# Side-chain replacements in a minibinder against an HxlR-type protein

The target, an HTH hxlR-type domain-containing protein from Lactobacillales: MEKERCLRELALPLLGKWSIFIVLTLSEEEMYFAQLEREIGMISRKMLSQTLNDLIEIHIVYKKGESSTGQKTYYGLTPLGKSLLPHVYGLKNWMIANEEFLRKK

The starting binder, a two-helix minibinder of 68 residues: SREERKRELAARLDVADEEAQELQRRLDELEASGDPGDPEYQRERATIIARLASAFLSMVLAILMFFA

A model of the two together, with the target as the first chain:
Amino acid sequence: MEKERCLRELALPLLGKWSIFIVLTLSEEEMYFAQLEREIGMISRKMLSQTLNDLIEIHIVYKKGESSTGQKTYYGLTPLGKSLLPHVYGLKNWMIANEEFLRKK
Amino acid sequence: SREERKRELAARLDVADEEAQELQRRLDELEASGDPGDPEYQRERATIIARLASAFLSMVLAILMFFA
């Protein structure tokens, strides 16, 4: 019971509106904040910053560079974040394999 | 067009996100005042958690379809 609650709280950052979109966007390469903003397009800078910070806090995303010196900051997936990708794609692959029975609306 | 698809995605994400926020608020209220030993509490809690999972899956599926 307490273990389940702890897991739910740890999962909350992954349940954010753009969280999985950001993870998939970073799946192939590191990106600067401005690149992520452009790639998503429909996200405010405030929401992007908040989502990235949430994902960093649970060790899914890393941040590199020194913003205090004006250096560009870039983001990427940690090894833990990359380990999430097969599970996300597993859901997609399962749906493709069962498309005949599932029927998209 | 790609911009139209992004707008449709954002709208779908907004709907699911609003539902998830409401469900999370209801779960917080239930867990703050409910009796864990009550079977009715456990049933209501499980229902809310299942609906949260459904909202999350809806968002992930919409995102995956966009990337396809």

The site on the target is mostly helical. It offers hydrophobic side chains, including Leu15, Trp18, Ile20, Phe21, Leu24, Leu91 and Met95, alongside the charged Arg8, Glu39 and Lys92. Target loops contribute Lys17 and Met42. All structures and binding effects here are computed, not measured.

Each round makes one or two replacements in the parent sequence, meaning the best binder so far, and is judged against it.

## Round 1: Glu31Asn

Glu31, in the binder's first helix, forms salt bridges with target Arg5 and Arg8. What happens when a shorter, neutral asparagine takes its place?

The variant underperforms in silico, and the parent sequence stays. No reliable bound arrangement emerges, so new contacts cannot be read. Losing a negative charge beside two arginines is a plausible cause.

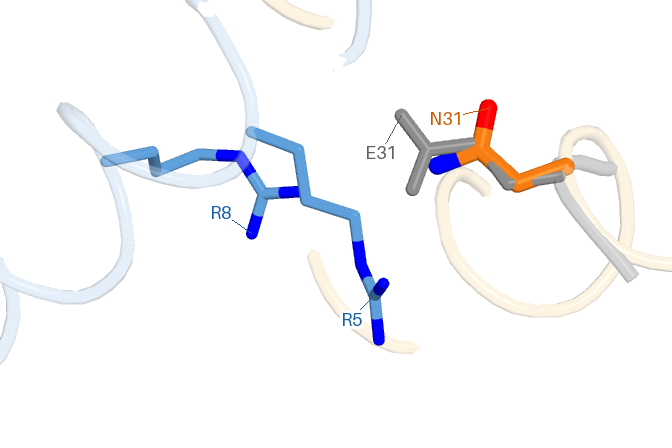
Glu31Asn near target Arg5 and Arg8, with the old side chain in gray, the new one in orange and target residues in blue. Dashes in these pictures mark polar contacts in a single prediction; the discussion ignores those that don't recur across predictions.

## Round 2: Phe56Gln

Phe56, in the binder's second helix, rests against target Leu15. How does the design fare with glutamine in place of the ring?

The predicted gain is large, and Gln56 enters the parent sequence. Glutamine still lies against Leu15, while binder Met59, Met65 and Ala68 gain contacts with target Lys17, Met95 and Ile96, respectively. Binder Glu31 loses its bridge to target Arg8. Perhaps the slimmer, more flexible side chain lets the rest of the helix settle onto the target.

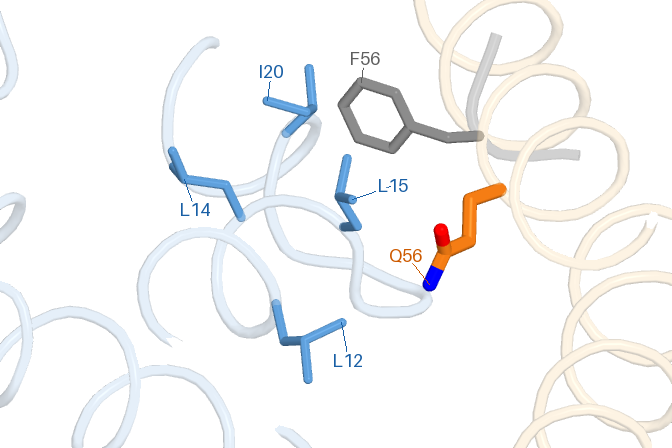
Phe56Gln among target Leu12, Leu14, Leu15 and Ile20.

## Round 3: Ile63Thr and Leu64Ala

In the second helix, binder Ile63 contacts target Ile20 and Phe21, and binder Leu64 contacts target Leu91 and Lys92. What follows from shrinking them to threonine and alanine?

The pair comes out ahead in the prediction, and both are carried forward. Thr63 keeps both partners, whereas Ala64 keeps only Lys92. Binder Val60 now reaches target Ile20, though Met65 and Ala68 lose their recently gained contacts. Less bulk may allow a closer fit, but neither replacement can be credited alone.

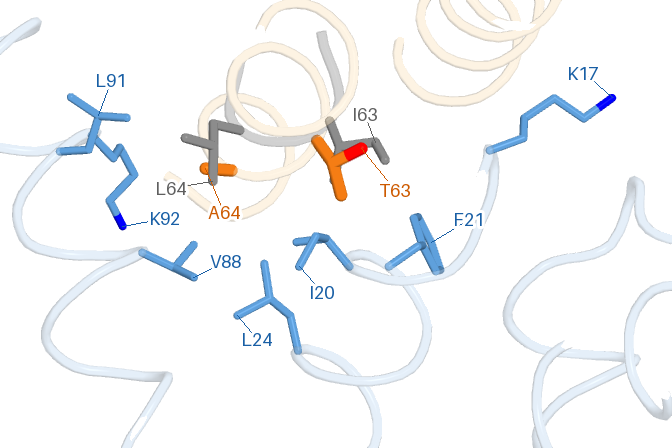
Ile63Thr and Leu64Ala with target residues including Ile20, Phe21, Leu91 and Lys92.

## Round 4: Thr63Phe

Binder Thr63 sits against target Ile20 and Phe21. How does phenylalanine do beside these hydrophobic neighbours?

It falls far behind in the prediction, so threonine remains. The complex cannot be modelled with confidence. A likely explanation is that the space beside Ile20 and Phe21 is too tight for a rigid ring, however compatible its chemistry.

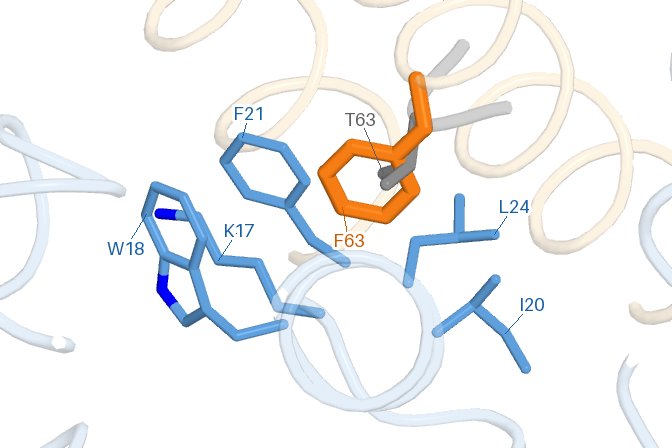
Thr63Phe with target Lys17, Trp18, Ile20, Phe21 and Leu24.

## Round 5: Ala68Asn

Ala68, in the loop that ends the binder, lies against target Lys92. What does asparagine do here?

It brings a predicted gain and joins the parent sequence. Asn68 only grazes Lys92, so the contacts do not explain the improvement. A polar amide may simply suit the end of the chain.

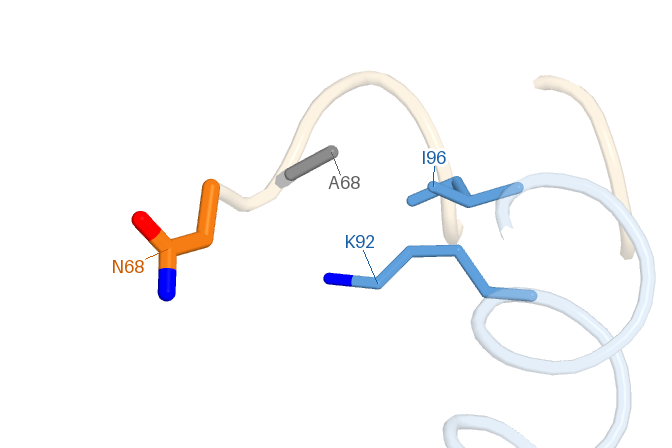
Ala68Asn beside target Lys92 and Ile96.

## Round 6: Val60Ile

Val60, in the binder's second helix, touches target Ile20. Does the extra carbon of isoleucine matter?

The prediction is essentially unchanged, and valine stays. Ile60 touches the same partner, and a salt bridge appears elsewhere between binder Arg45 and target Glu4. The position seems to accept either branched hydrophobic residue.

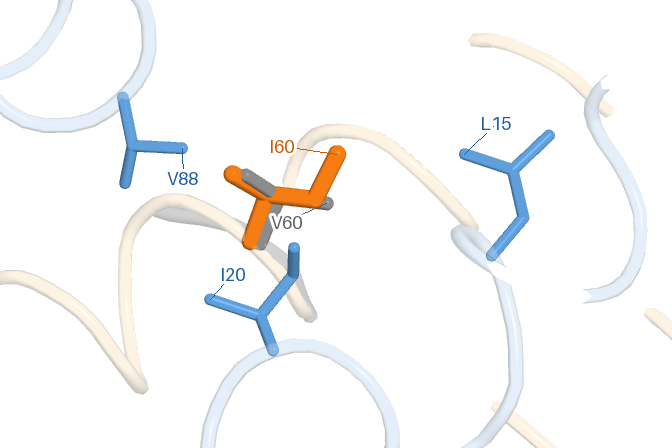
Val60Ile with target Leu15, Ile20 and Val88.

## Round 7: Lys6Leu

Lys6, in the binder's first helix, donates a hydrogen bond to the backbone of target Glu39. What comes of exchanging it for leucine?

The two designs finish about level in silico, so lysine is retained. Leu6 nestles against target Trp18, Phe21, Ile40 and Met42, while binder Arg2 picks up a hydrogen bond to the Glu39 backbone. These contacts may compensate for what lysine provides without exceeding it.

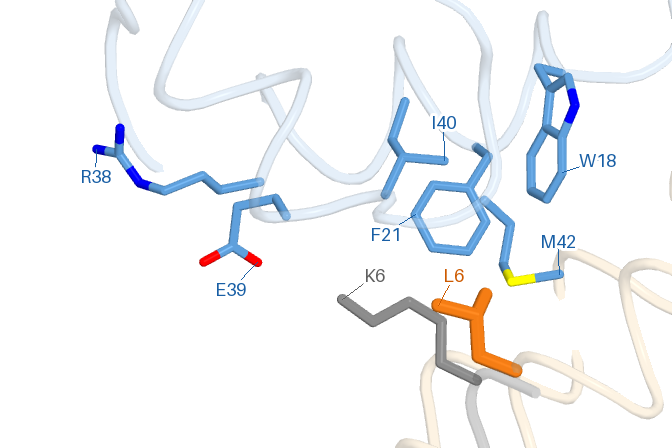
Lys6Leu with target residues including Trp18, Phe21, Glu39, Ile40 and Met42.

## Round 8: Glu18Ala and Gln24Glu

In the binder's first helix, Glu18 has no persistent target contact and Gln24 only brushes target Leu12. What is the effect of alanine at the former and glutamate at the latter?

There is no clear predicted gain or loss, and neither is kept. Ala18 also lacks a steady partner, and Glu24 just skims target Arg8 and Leu12. Binder Glu31 and Arg45 gain salt bridges to target Arg5 and Glu4, respectively. Both replaced positions appear peripheral to the interface.

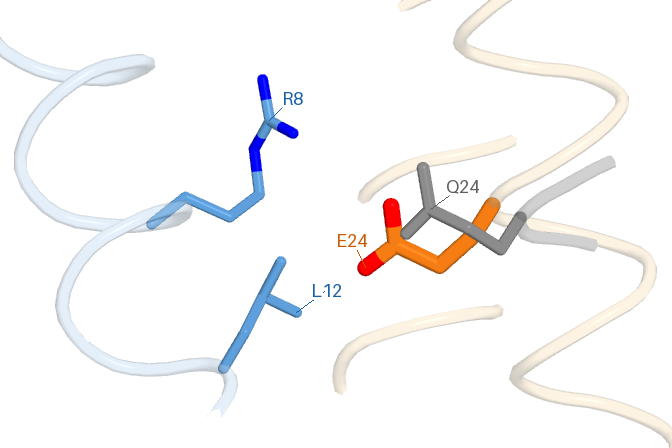
Gln24Glu near target Arg8 and Leu12.

## Round 9: Thr63Asn

Binder Thr63 meets target Ile20 and Phe21 with a side chain that branches close to the backbone. How does asparagine, similar in size but ending in an amide, compare?

It underperforms by a wide margin in silico, and the parent sequence stands. Asn63 keeps both contacts and hydrogen-bonds to the backbone of target Lys17, Ile20 and Phe21. Binder Met59, Val60 and Met65 gain contacts, but Ala64 leaves target Lys92 and Phe66 leaves target Phe21.

The new bonds may not repay the cost of stripping water from an amide and shifting the helix. Taken with the phenylalanine result, this suggests a site suited to the compact, branched shape that threonine and isoleucine share.

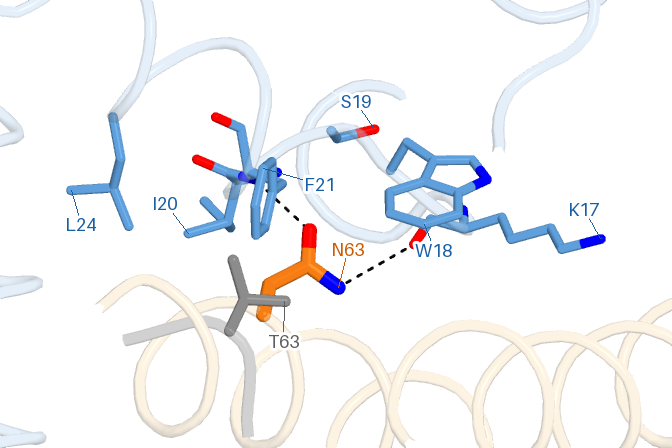
Thr63Asn with target residues including Lys17, Ile20 and Phe21.

## Round 10: Ala10Phe and Leu13Gln

In the first helix, binder Ala10 contacts target Trp18 and Met42, and binder Leu13 contacts target Lys17 and Trp18. What if they become phenylalanine and glutamine?

The result is a predicted loss, and both are dropped. Phe10 keeps alanine's partners and adds target Phe21, and binder Lys6 and Arg45 also gain contacts. Gln13, however, loses Trp18 and hardly reaches Lys17. Lost leucine packing could be responsible, as could crowding by the new ring; this pair cannot separate them.

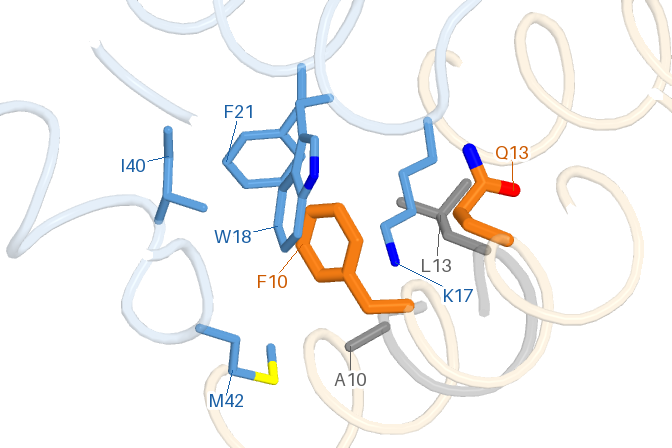
Ala10Phe and Leu13Gln with target Lys17, Trp18, Phe21, Ile40 and Met42.

## Round 11: Arg7Val and Leu13Gln

Binder Arg7, also in the first helix, lies along target Met42, while Leu13 rests on target Lys17 and Trp18. How does valine at position 7 combine with glutamine at 13?

This variant comes out far behind in the prediction and is set aside. Val7 scarcely meets Met42. Gln13 touches Lys17 and hydrogen-bonds to its backbone, but again loses Trp18. Binder Arg2 gives up its salt bridge to target Glu39, while Arg45 gains bridges to target Glu2 and Glu4. Two losses sharing Leu13Gln suggest that leucine's contact with Trp18 matters, although neither isolates it.

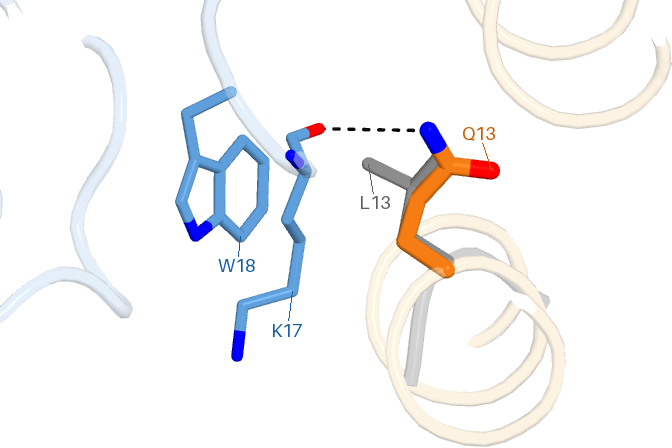
Leu13Gln beside target Lys17 and Trp18.

## Round 12: Asp14Ile

Asp14, in the binder's first helix, forms a salt bridge with target Lys17. What does hydrophobic isoleucine change?

The parent sequence outperforms this variant in silico and keeps its aspartate. Ile14 makes only glancing contact with Lys17, so the missing charge pair is the likely cause. Binder Arg45 gains bridges to target Glu2 and Glu4, and binder Phe67 reaches target Tyr89, evidently without making up the difference.

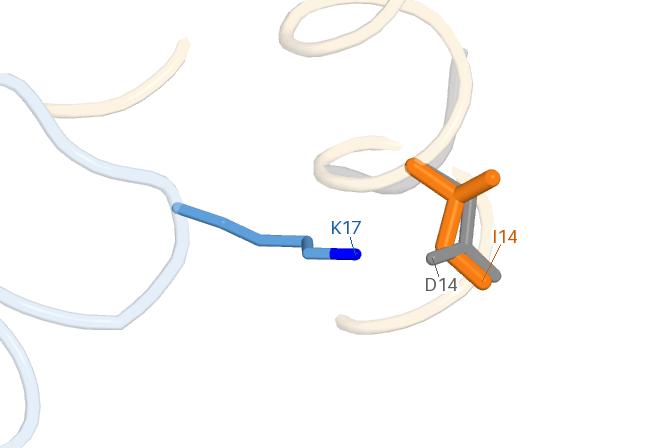
Asp14Ile beside target Lys17.

## Round 13: Asp17Glu and Asn68Gln

Binder Asp17, in the first helix, leans on target Lys17, and the terminal Asn68 lightly touches target Lys92. What happens when each grows by one methylene group, to glutamate and glutamine?

Together they give a predicted loss, so neither is adopted. Their own contacts look much as before, while binder Arg45, Leu57 and Leu61 gain others. The contacts do not account for the result, and either replacement could be responsible.

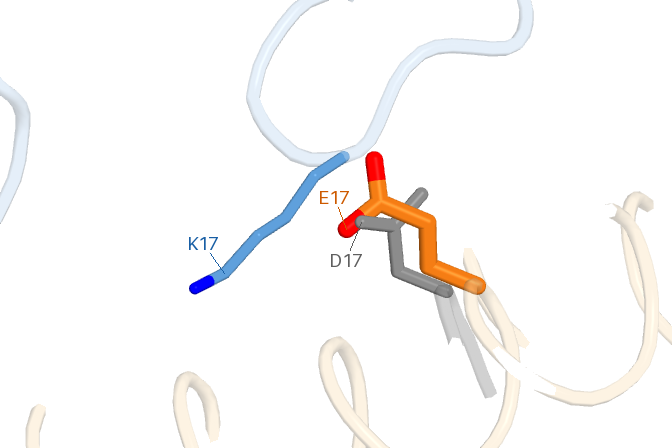
Asp17Glu beside target Lys17.

## Round 14: Lys6Met

Binder Lys6 hydrogen-bonds to the backbone of target Glu39. How does methionine, similarly long and flexible but uncharged, perform?

It roughly ties with the parent sequence in the prediction and is not carried forward. Like leucine, Met6 contacts target Trp18, Phe21, Ile40 and Met42, and binder Arg2 takes up the bond to Glu39. Again the trade appears even.

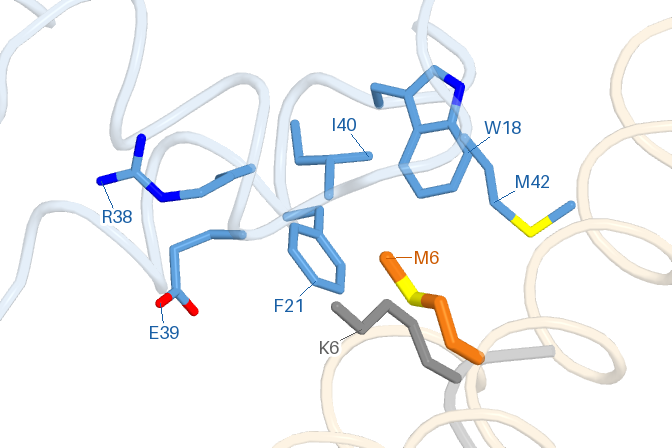
Lys6Met with target residues including Trp18, Phe21, Glu39, Ile40 and Met42.

## Round 15: Leu13Val and Ala64Asp

Binder Leu13 touches target Lys17 and Trp18 from the first helix, and Ala64 touches target Lys92 from the second. What results from a shorter valine at 13 and a negatively charged aspartate at 64?

The predicted loss is large, and the parent sequence is unchanged. There is no dependable model of the complex. Valine may fall short of Trp18, or aspartate may bring a charge too near hydrophobic target residues such as Leu91, despite the neighbouring lysine. Both could contribute.

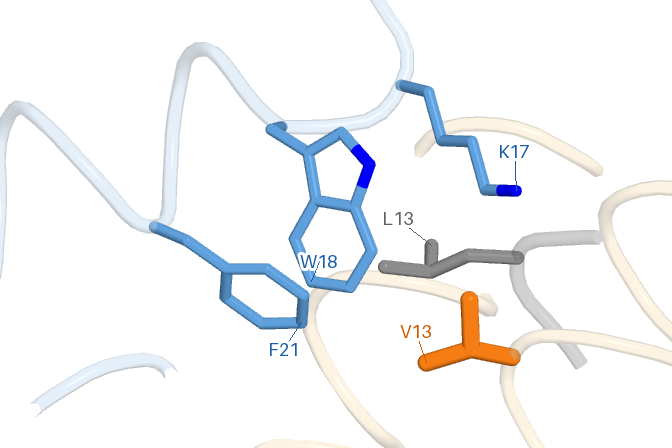
Leu13Val with target Lys17, Trp18 and Phe21.

## Round 16: Lys6Trp

Binder Lys6 reaches the backbone of target Glu39 beside a hydrophobic patch. How does tryptophan fare in that setting?

It underperforms in silico, and lysine stays. Trp6 spreads over target Trp18, Phe21, Ile40, Gly41 and Met42 and hydrogen-bonds to the Ile40 backbone. Yet binder Ala10 loses target Trp18 and Met42, and Arg2 loses its salt bridge to Glu39. Since leucine and methionine are tolerated, the trouble is probably bulk that displaces neighbouring contacts.

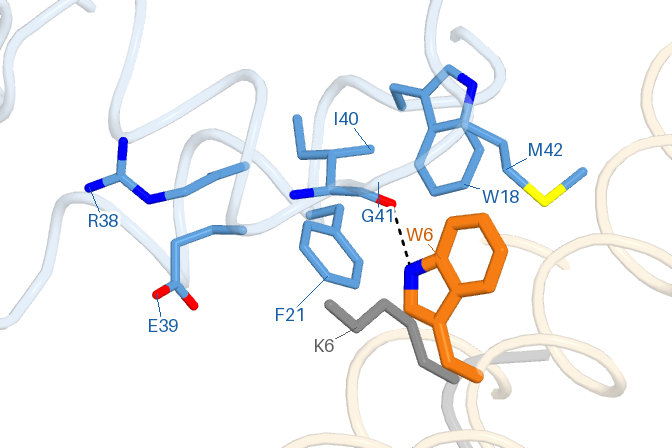
Lys6Trp with target residues including Trp18, Phe21, Ile40, Gly41 and Met42.

## Round 17: Leu57Met

Leu57, in the binder's second helix, makes marginal contact with target Leu91. What difference does unbranched methionine make?

The prediction hardly moves, and leucine is retained. Met57 rests more fully against Leu91, but this contact seems to add little.

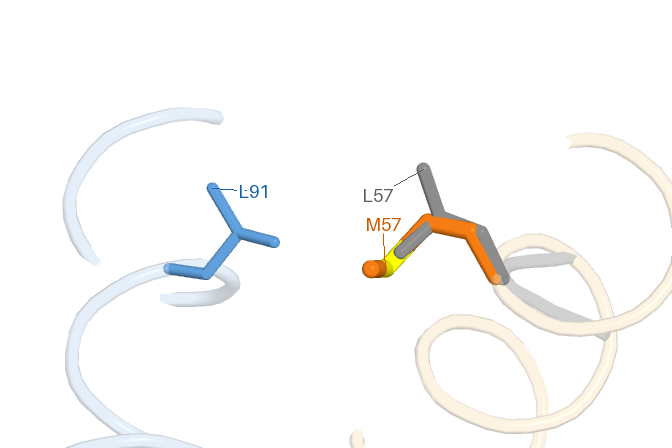
Leu57Met beside target Leu91.

## The resulting design

The best design overall: SREERKRELAARLDVADEEAQELQRRLDELEASGDPGDPEYQRERATIIARLASAQLSMVLATAMFFN

It carries Phe56Gln, Ile63Thr, Leu64Ala and Ala68Asn. It far outperforms the starting binder in silico, and its interface is modelled with confidence.

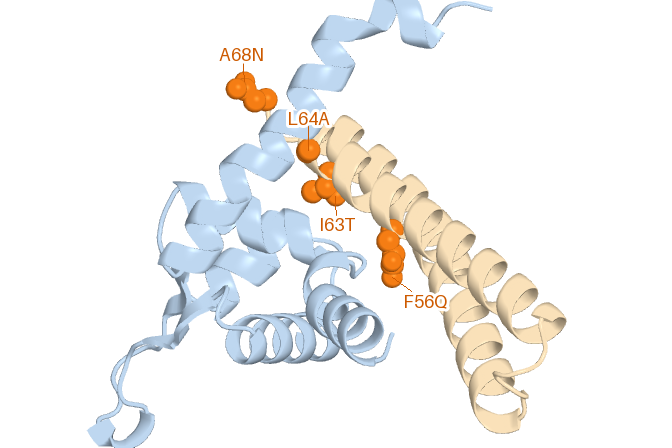
The whole final complex, with the target in pale blue, the binder in pale orange and side chains that differ from the start as orange spheres.

## What this target wants from a binder

The predictions favor hydrophobic coverage of target Trp18, Ile20 and Phe21, supplied by binder Leu9, Ala10, Leu13, Val60, Phe66 and Phe67. Leucine appears preferable at position 13, though it is only ever replaced in pairs. Next to it, the predictions favor a negative charge at 14 to meet target Lys17. Glu31 is also favored over asparagine in the starting binder, although its salt bridges are absent from the final interface.

Along the second helix, the predictions favor modest size: glutamine over phenylalanine at 56, and threonine at 63 together with alanine at 64. Binder Leu61 and Met65 cover the target's Leu91, Lys92, Met95 and Ile96, and asparagine suits the chain's end. Position 6 accepts lysine, leucine or methionine, and positions 57 and 60 tolerate the conservative replacements tried.

The predictions argue against phenylalanine or asparagine at 63, tryptophan at 6, isoleucine at 14, and the combinations of Val13 with Asp64 and Glu17 with Gln68. Extra contacts alone are a poor guide to predicted binding here, especially when a side chain gains them while its neighbours lose theirs.